# Nanobody design against a membrane-anchored ubiquitin-fold protein

Target, a membrane-anchored ubiquitin-fold protein from Streptophytina: MASEDLIQVKFRLADGSDIGPSKYSPTTTVGSLKEMMLSQWPQENGPKTINDLKLINAGKILENDKTLAESRSPVSEVPGGIITMLAVVRPPMPDKNNEKLQDGSPKQTSCPCMIL

Starting nanobody, numbered sequentially along its chain: QVKLEESGGGSVQAGGSLRLSCAASGHTSGILSMGWFRQVPGKEREGVARIVTINGNTWYADSVRDRFTISQDNAKNTVYLQMNSLKLEDTAIYYCTLRRRSSSGSYTVEEVWGQGTQVTVSS

A model of the two together, with the target as the first chain:
């Protein structure tokens, strides 16, 4: 595949806002996409590691080692269109003290968006 | 360790322009993006603009789109925020931030903050 065949991807966040759309090589891994999202996160206190994100396309959770090309769903895609992926943030542990200082269940509702 | 130095803040009348600069120095490897947040006292910080260093992709808050422009000089690890058509509501402390890959690995991103520079827009 020629390196000029870029794929437009938009990431829909839980609050309804979007990151992108941006163009990516088909060989870009899901892990790399997640890293780019961390770097572009609009709010303060966004996810800090790729393990804090799930990307979902066409109802399937994407695997970090798969490429964008391997993670597409031709059935749900419009040719030349923008692929919209859901980005779900794992319930945040606001920092190291969520479990230590509270000495209990990790079920802390430190912000409304993290009860899943 | 990386350090951010902001400059260019100040006072301007509504409709005017200012240009903010932010230079990164020290350990500057692994930079993924640089950008700006702003804070009105008593409110949460809000993102203003951000640029991805490797490909130049930009993001802007809706409130500043088409008035503010972020740009970069990668040779100097510096970003600029050109603020045009300034409004009273743009009055805030503007913070430069830098996001970088953490040396601790595991695809971790850390964020470094500048000291902030005051922008005041008056009628």

All structures and binding effects described here were computed, not measured.

## Trial 1: N57T, R99K, V109Y

Together, N57T, R99K and V109Y were predicted to weaken binding greatly. In the starting nanobody, N57 in CDR2 only grazed target S22. In CDR3, R99 hydrogen-bonded to the backbone of target L38, S39 and W41, while V109 lay against L38 and formed a backbone hydrogen bond with target K48. The variant could not be placed reliably, so its contacts were unknown.

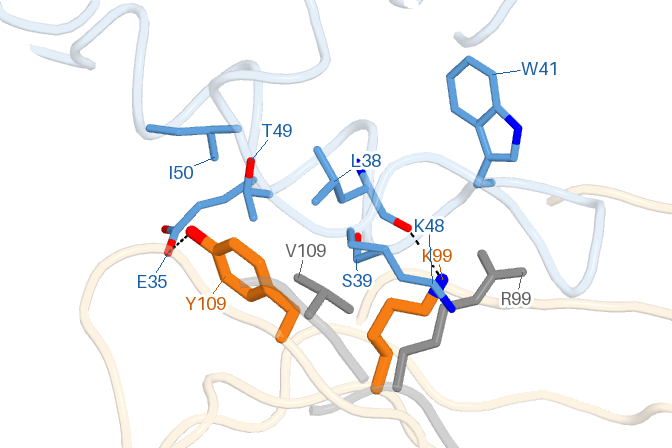
R99K and V109Y near target L38, S39, W41 and K48, with old side chains gray, new ones orange and target residues blue. Each close-up shows one of several predicted models, with close polar atoms joined by dashes; the text goes by what most predictions agree on, which may be fewer bonds.

## Trial 2: R99K, V109Y

With just R99K and V109Y, predicted affinity was far lower than the starting design's. Again no dependable binding mode emerged, so N57T was not needed for the loss. Lysine offers fewer hydrogen-bond donors than arginine, and tyrosine needs more room than valine; either change could have unsettled this arrangement of CDR3.

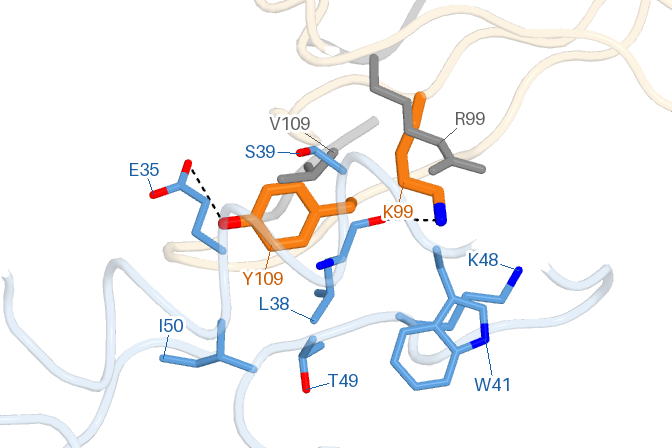
R99K and V109Y with target L38, S39, W41 and K48.

## Trial 3: N57T, V109Y

The pairing of N57T and V109Y underperformed the starting design badly in silico. Its placement was uncertain even with R99 intact. V109Y was common to all three variants, suggesting that a large ring fitted poorly while this part of CDR3 lay against target K48, T49 and I50, although it had not been tested alone.

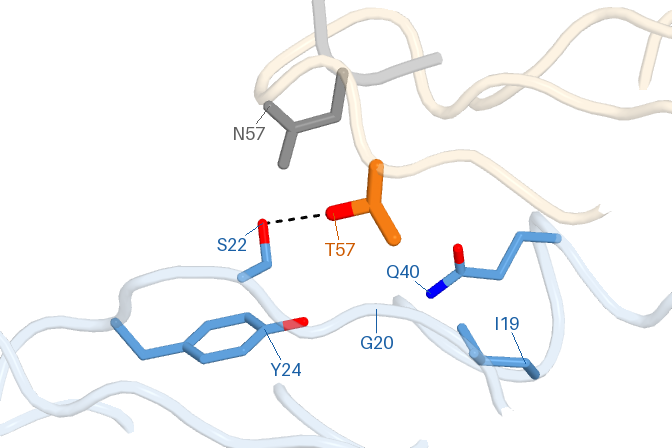
N57T with target I19, G20, S22 and Q40.

## Trial 4: V52N, N57T, G105D

Predicted affinity was higher with V52N, N57T and G105D, and this became the working design. In CDR2, V52 had rested against target Q40 and N57 had brushed S22; now N52 and T57 each hydrogen-bonded to Q40 through their backbones. Position 105 in CDR3 had no lasting contact before or after. Binder R99 gained a hydrogen bond to the target's Q43 backbone, while binder S106 lost one to target T49. Better pairing with the polar Q40 may explain the gain, but no single mutation could be credited.

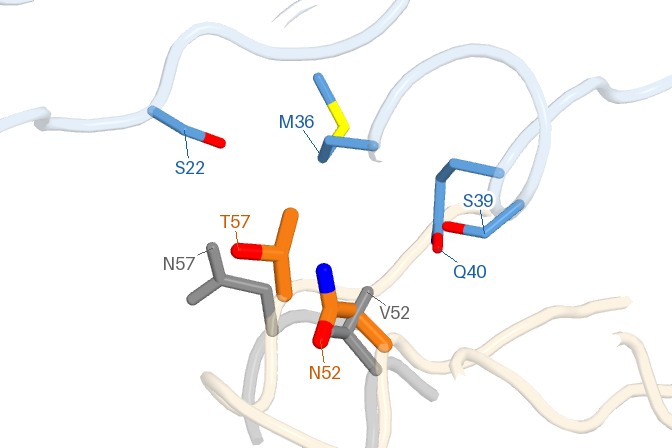
V52N and N57T with target S22, M36, S39 and Q40.

## Trial 5: R99E

R99E alone was predicted to weaken binding severely. The arginine had hydrogen-bonded to the backbone of target S39, W41 and Q43, and the glutamate variant had no credible placement. Carbonyl oxygens at the end of a helix welcome donors and positive charge, so a carboxylate was probably repelled there.

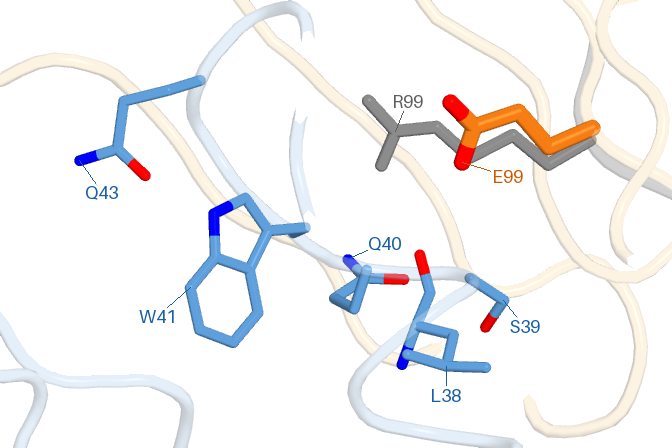
R99E overlaid on the earlier design's pose, with target S39, W41 and Q43.

## Trial 6: N52V, R99W

Combining N52V with R99W gave far lower predicted affinity. The mutations altered one binder residue bonded to target Q40 and another bonded to the S39, W41 and Q43 backbone, and no trustworthy complex resulted. Valine had been tolerated at the start, making tryptophan the likelier problem: its rigid ring has only one donor.

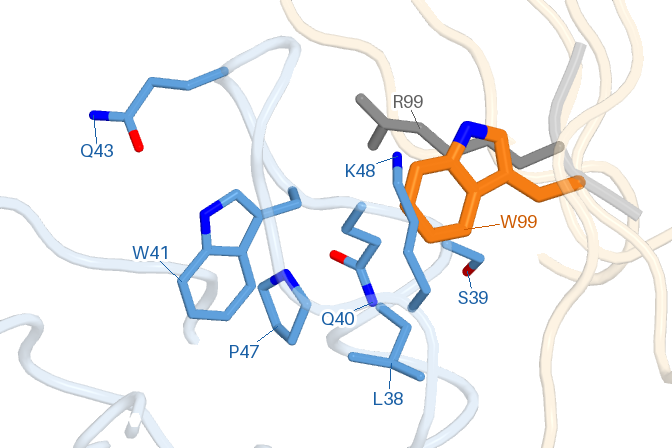
R99W with target L38, S39, W41 and Q43.

## Trial 7: R50S, R99Q

The variant carrying R50S and R99Q heavily underperformed the working design in silico. Binder R50, in CDR2, had lain against target Q40 and hydrogen-bonded to it through its backbone. Serine is too short to cover the same surface, and glutamine lacks the reach and charge that R99 brought to the target backbone. With the binding mode unresolved, these effects could not be separated.

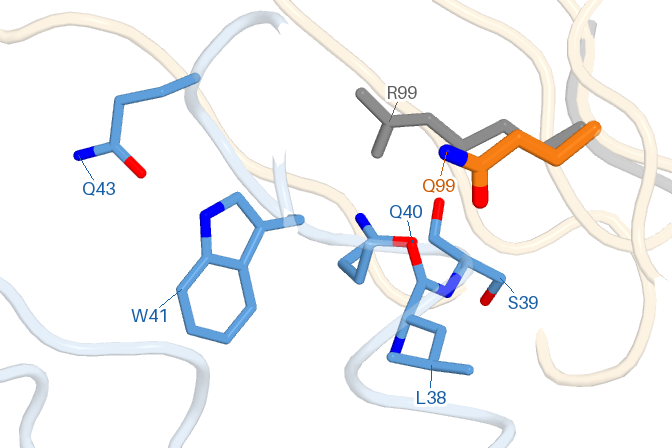
R99Q overlaid on the earlier design's pose, with target S39, W41 and Q43.

## Trial 8: R99K, Y107T

R99K with Y107T was predicted to strengthen binding greatly, and both entered the working design. Surprisingly, both positions lost contacts. K99 only skimmed target L38 through W41, without arginine's hydrogen bonds, and T107 gave up the side-chain contact and backbone bond that Y107 had made with target I50.

The nanobody also shifted. Its S33 now leaned on target Q40 instead of S39, its N52 traded a backbone bond for a side-chain bond and close contact with Q40, and its L32 left target E35. Releasing CDR3 may have let CDR1 and CDR2 settle better around Q40, though neither mutation was isolated.

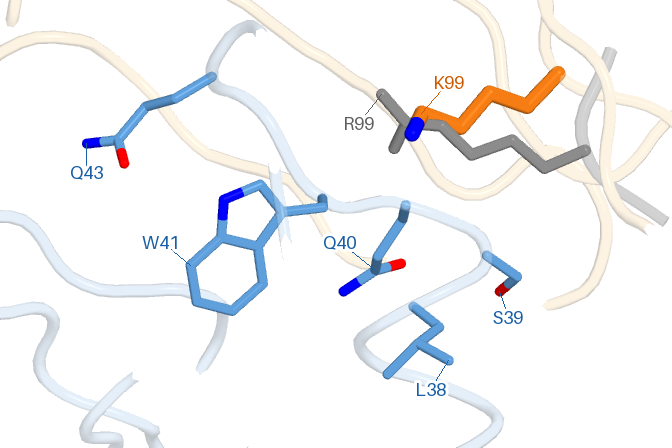
R99K with target L38, S39, Q40 and W41.

## Trial 9: S33E

Predicted affinity was far lower after S33E. Binder S33, in CDR1, had hydrogen-bonded to the backbone of target S39 and sat against Q40. The variant found no convincing fit, probably because glutamate is too long for this snug site and cannot replace the hydroxyl as a donor.

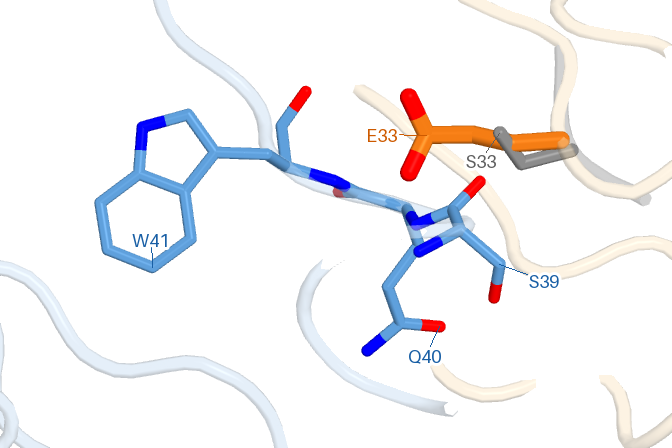
S33E overlaid on the earlier design's pose, with target S39, Q40 and W41.

## Trial 10: L32K, S33D, T57L

L32K, S33D and T57L together were predicted to weaken binding sharply. Binder L32 had touched target S39, S33 had bonded to its backbone, and T57 had contacted target I19 and Q40 while hydrogen-bonding to S22. The new complex was too uncertain to read. Losing two hydroxyls and placing a carboxylate beside the target backbone were plausible causes.

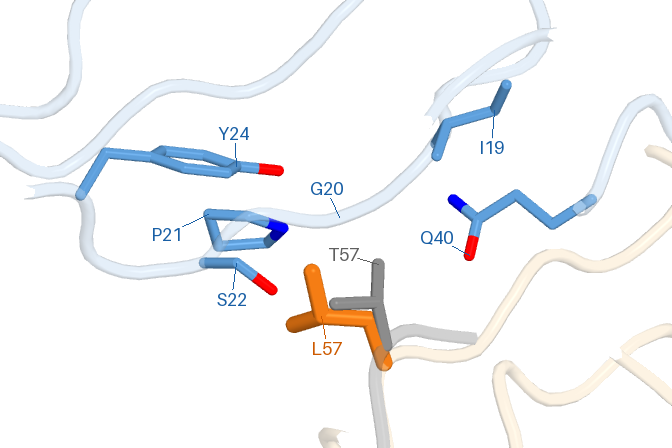
T57L overlaid on the earlier design's pose, with target I19, S22 and Q40.

## Trial 11: R50A, W59L

In silico, R50A with W59L underperformed by a wide margin. Binder R50 had rested on target Q40, while W59 in CDR2 had covered target S17, I19 and P42 and hydrogen-bonded to S17. No reliable placement remained. Both replacements are smaller and have no side-chain donor, so they probably left this surface poorly covered.

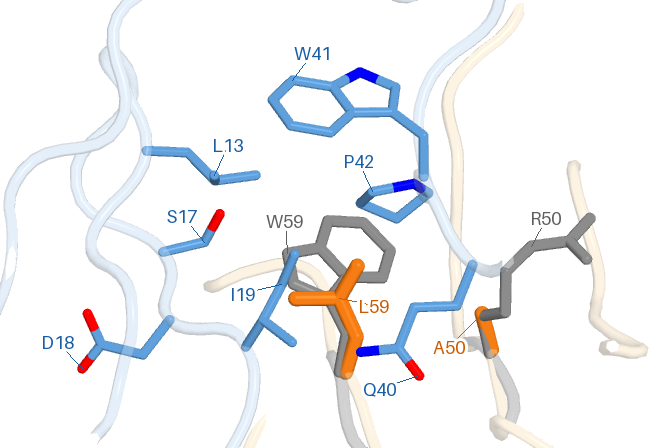
W59L and R50A overlaid on the earlier design's pose, with target S17, I19, Q40 and P42.

## Trial 12: N52V, T57N, K99R

The reversions N52V, T57N and K99R gave lower predicted affinity. V52 touched target M36 and Q40 without asparagine's hydrogen bond, and N57 kept only a faint contact with S22, losing I19 and Q40. R99 recovered its bonds to the L38, S39 and W41 backbone.

As the nanobody shifted, its R101 formed a salt bridge with target E35, but its S33 and R50 left Q40 and its T58 lost a backbone bond with target G20. The CDR3 gains apparently did not repay the looser hold of CDR2.

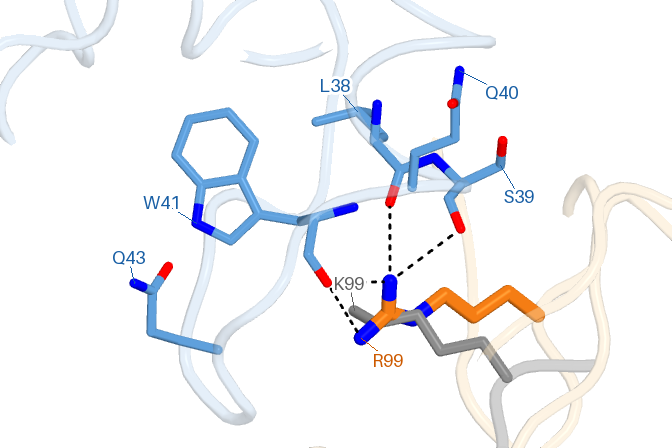
K99R with target L38, S39, Q40 and W41.

## Trial 13: L32V, T58D

L32V plus T58D was predicted to weaken binding substantially. V32 still touched target S39, but D58 in CDR2 lost threonine's backbone pairing with target G20. The nanobody moved, and its S33 and N52 lost their contacts with target Q40, although CDR3 gained contacts with E35 and L38. Threonine favors extended strands more than aspartate does, so T58D may have loosened the pairing, but L32V could also have contributed.

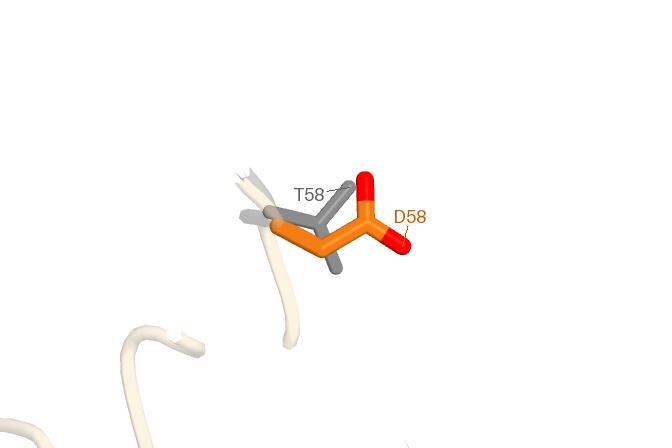
T58D, with the old binder overlaid on the new pose and no target residue near enough to draw.

## Trial 14: V109Y

V109Y by itself outperformed the working design in silico and was carried forward. V109 no longer had a persistent contact, whereas tyrosine reached the target helix, lying against L38 and S39 and hydrogen-bonding to E35. Binder K99 gained a bond to the L38 backbone and contact with S39, and binder R101 formed a salt bridge with E35. The same mutation had accompanied large predicted losses in trials 1 to 3, so the intervening repositioning may have made room for the ring.

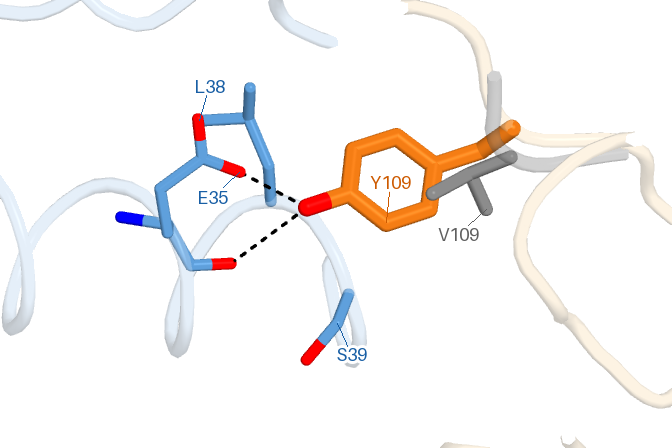
V109Y with target E35, L38 and S39.

## Trial 15: S33T, R101L, Y109W

With S33T, R101L and Y109W, predicted affinity was much lower. Leucine could not replace R101's salt bridge to target E35, and tryptophan lacked the hydroxyl that Y109 offered the same residue. Threonine added a methyl group where S33 met target S39 and Q40. The variant had no well-defined position, leaving each mutation's share unknown.

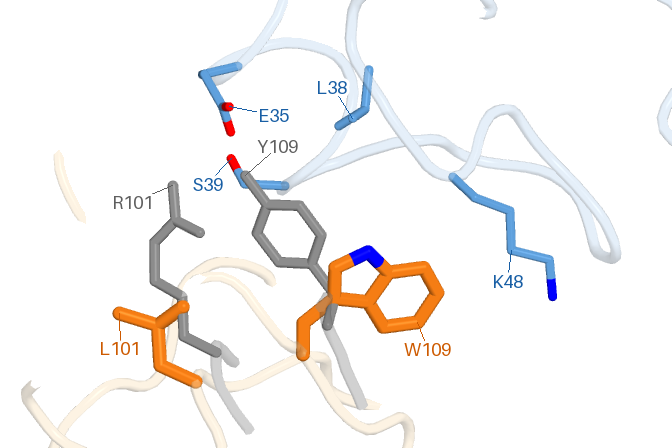
Y109W and R101L overlaid on the earlier design's pose, with target E35, L38 and S39.

## Trial 16: W59R, K99M

W59R and K99M left predicted affinity about unchanged, and the working design was retained. The nanobody bound differently in the model. W59 had covered target S17, D18, I19 and P42, but R59 formed a salt bridge with target E35 and touched target I50. M99 lay against target T28 and S32 instead of bonding to the L38 backbone. The tie therefore did not show that either replacement suited the previous site.

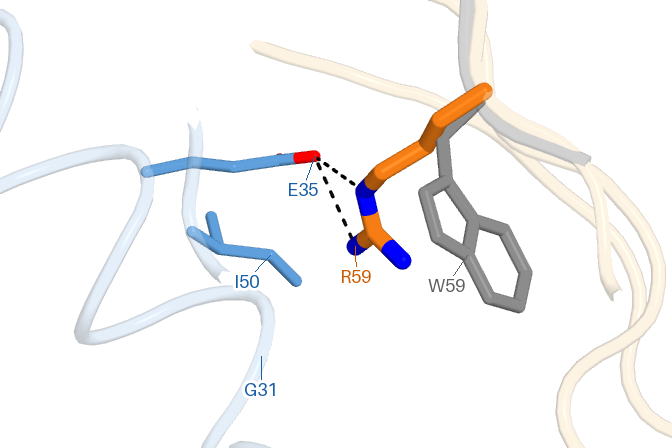
W59R, with the old binder overlaid on the new pose, near target G31, E35 and I50.

## The final design and what the target favors

The best design came from trial 14 and carried V52N, N57T, R99K, G105D, Y107T and V109Y. Its predicted affinity was far higher than the starting nanobody's, and its interface was modelled with confidence.

Final sequence: QVKLEESGGGSVQAGGSLRLSCAASGHTSGILSMGWFRQVPGKEREGVARINTINGTTWYADSVRDRFTISQDNAKNTVYLQMNSLKLEDTAIYYCTLKRRSSSDSTTYEEVWGQGTQVTVSS

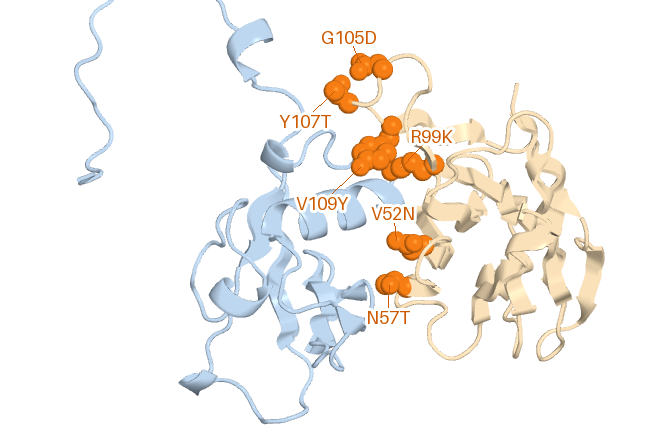
The final complex, with the target pale blue, the binder pale orange and side chains that differ from the start as orange spheres.

The predictions favored a close, polar fit around target S39 and Q40. Binder S33 supplied a small donor, N52 and T57 hydrogen-bonded to Q40, and L32 and R50 added surface contact. On the adjacent strand region, they favored a hydroxyl at binder 57 for target S22, threonine at 58 for backbone pairing with G20, and a broad aromatic at 59 over S17, I19 and P42. Several of these preferences rested on combined mutations.

Along the target helix, the favored side chains were lysine at binder 99 for the backbone, arginine at 101 for E35 and, once the nanobody had shifted, tyrosine at 109. Framework F37, R45, G47 and W113 met target Q43 and E44 but were never varied.

The predictions argued most directly against acidic residues at binder 33 and 99, and disfavored giving up contacts with target Q40 and G20 for extra CDR3 bonds.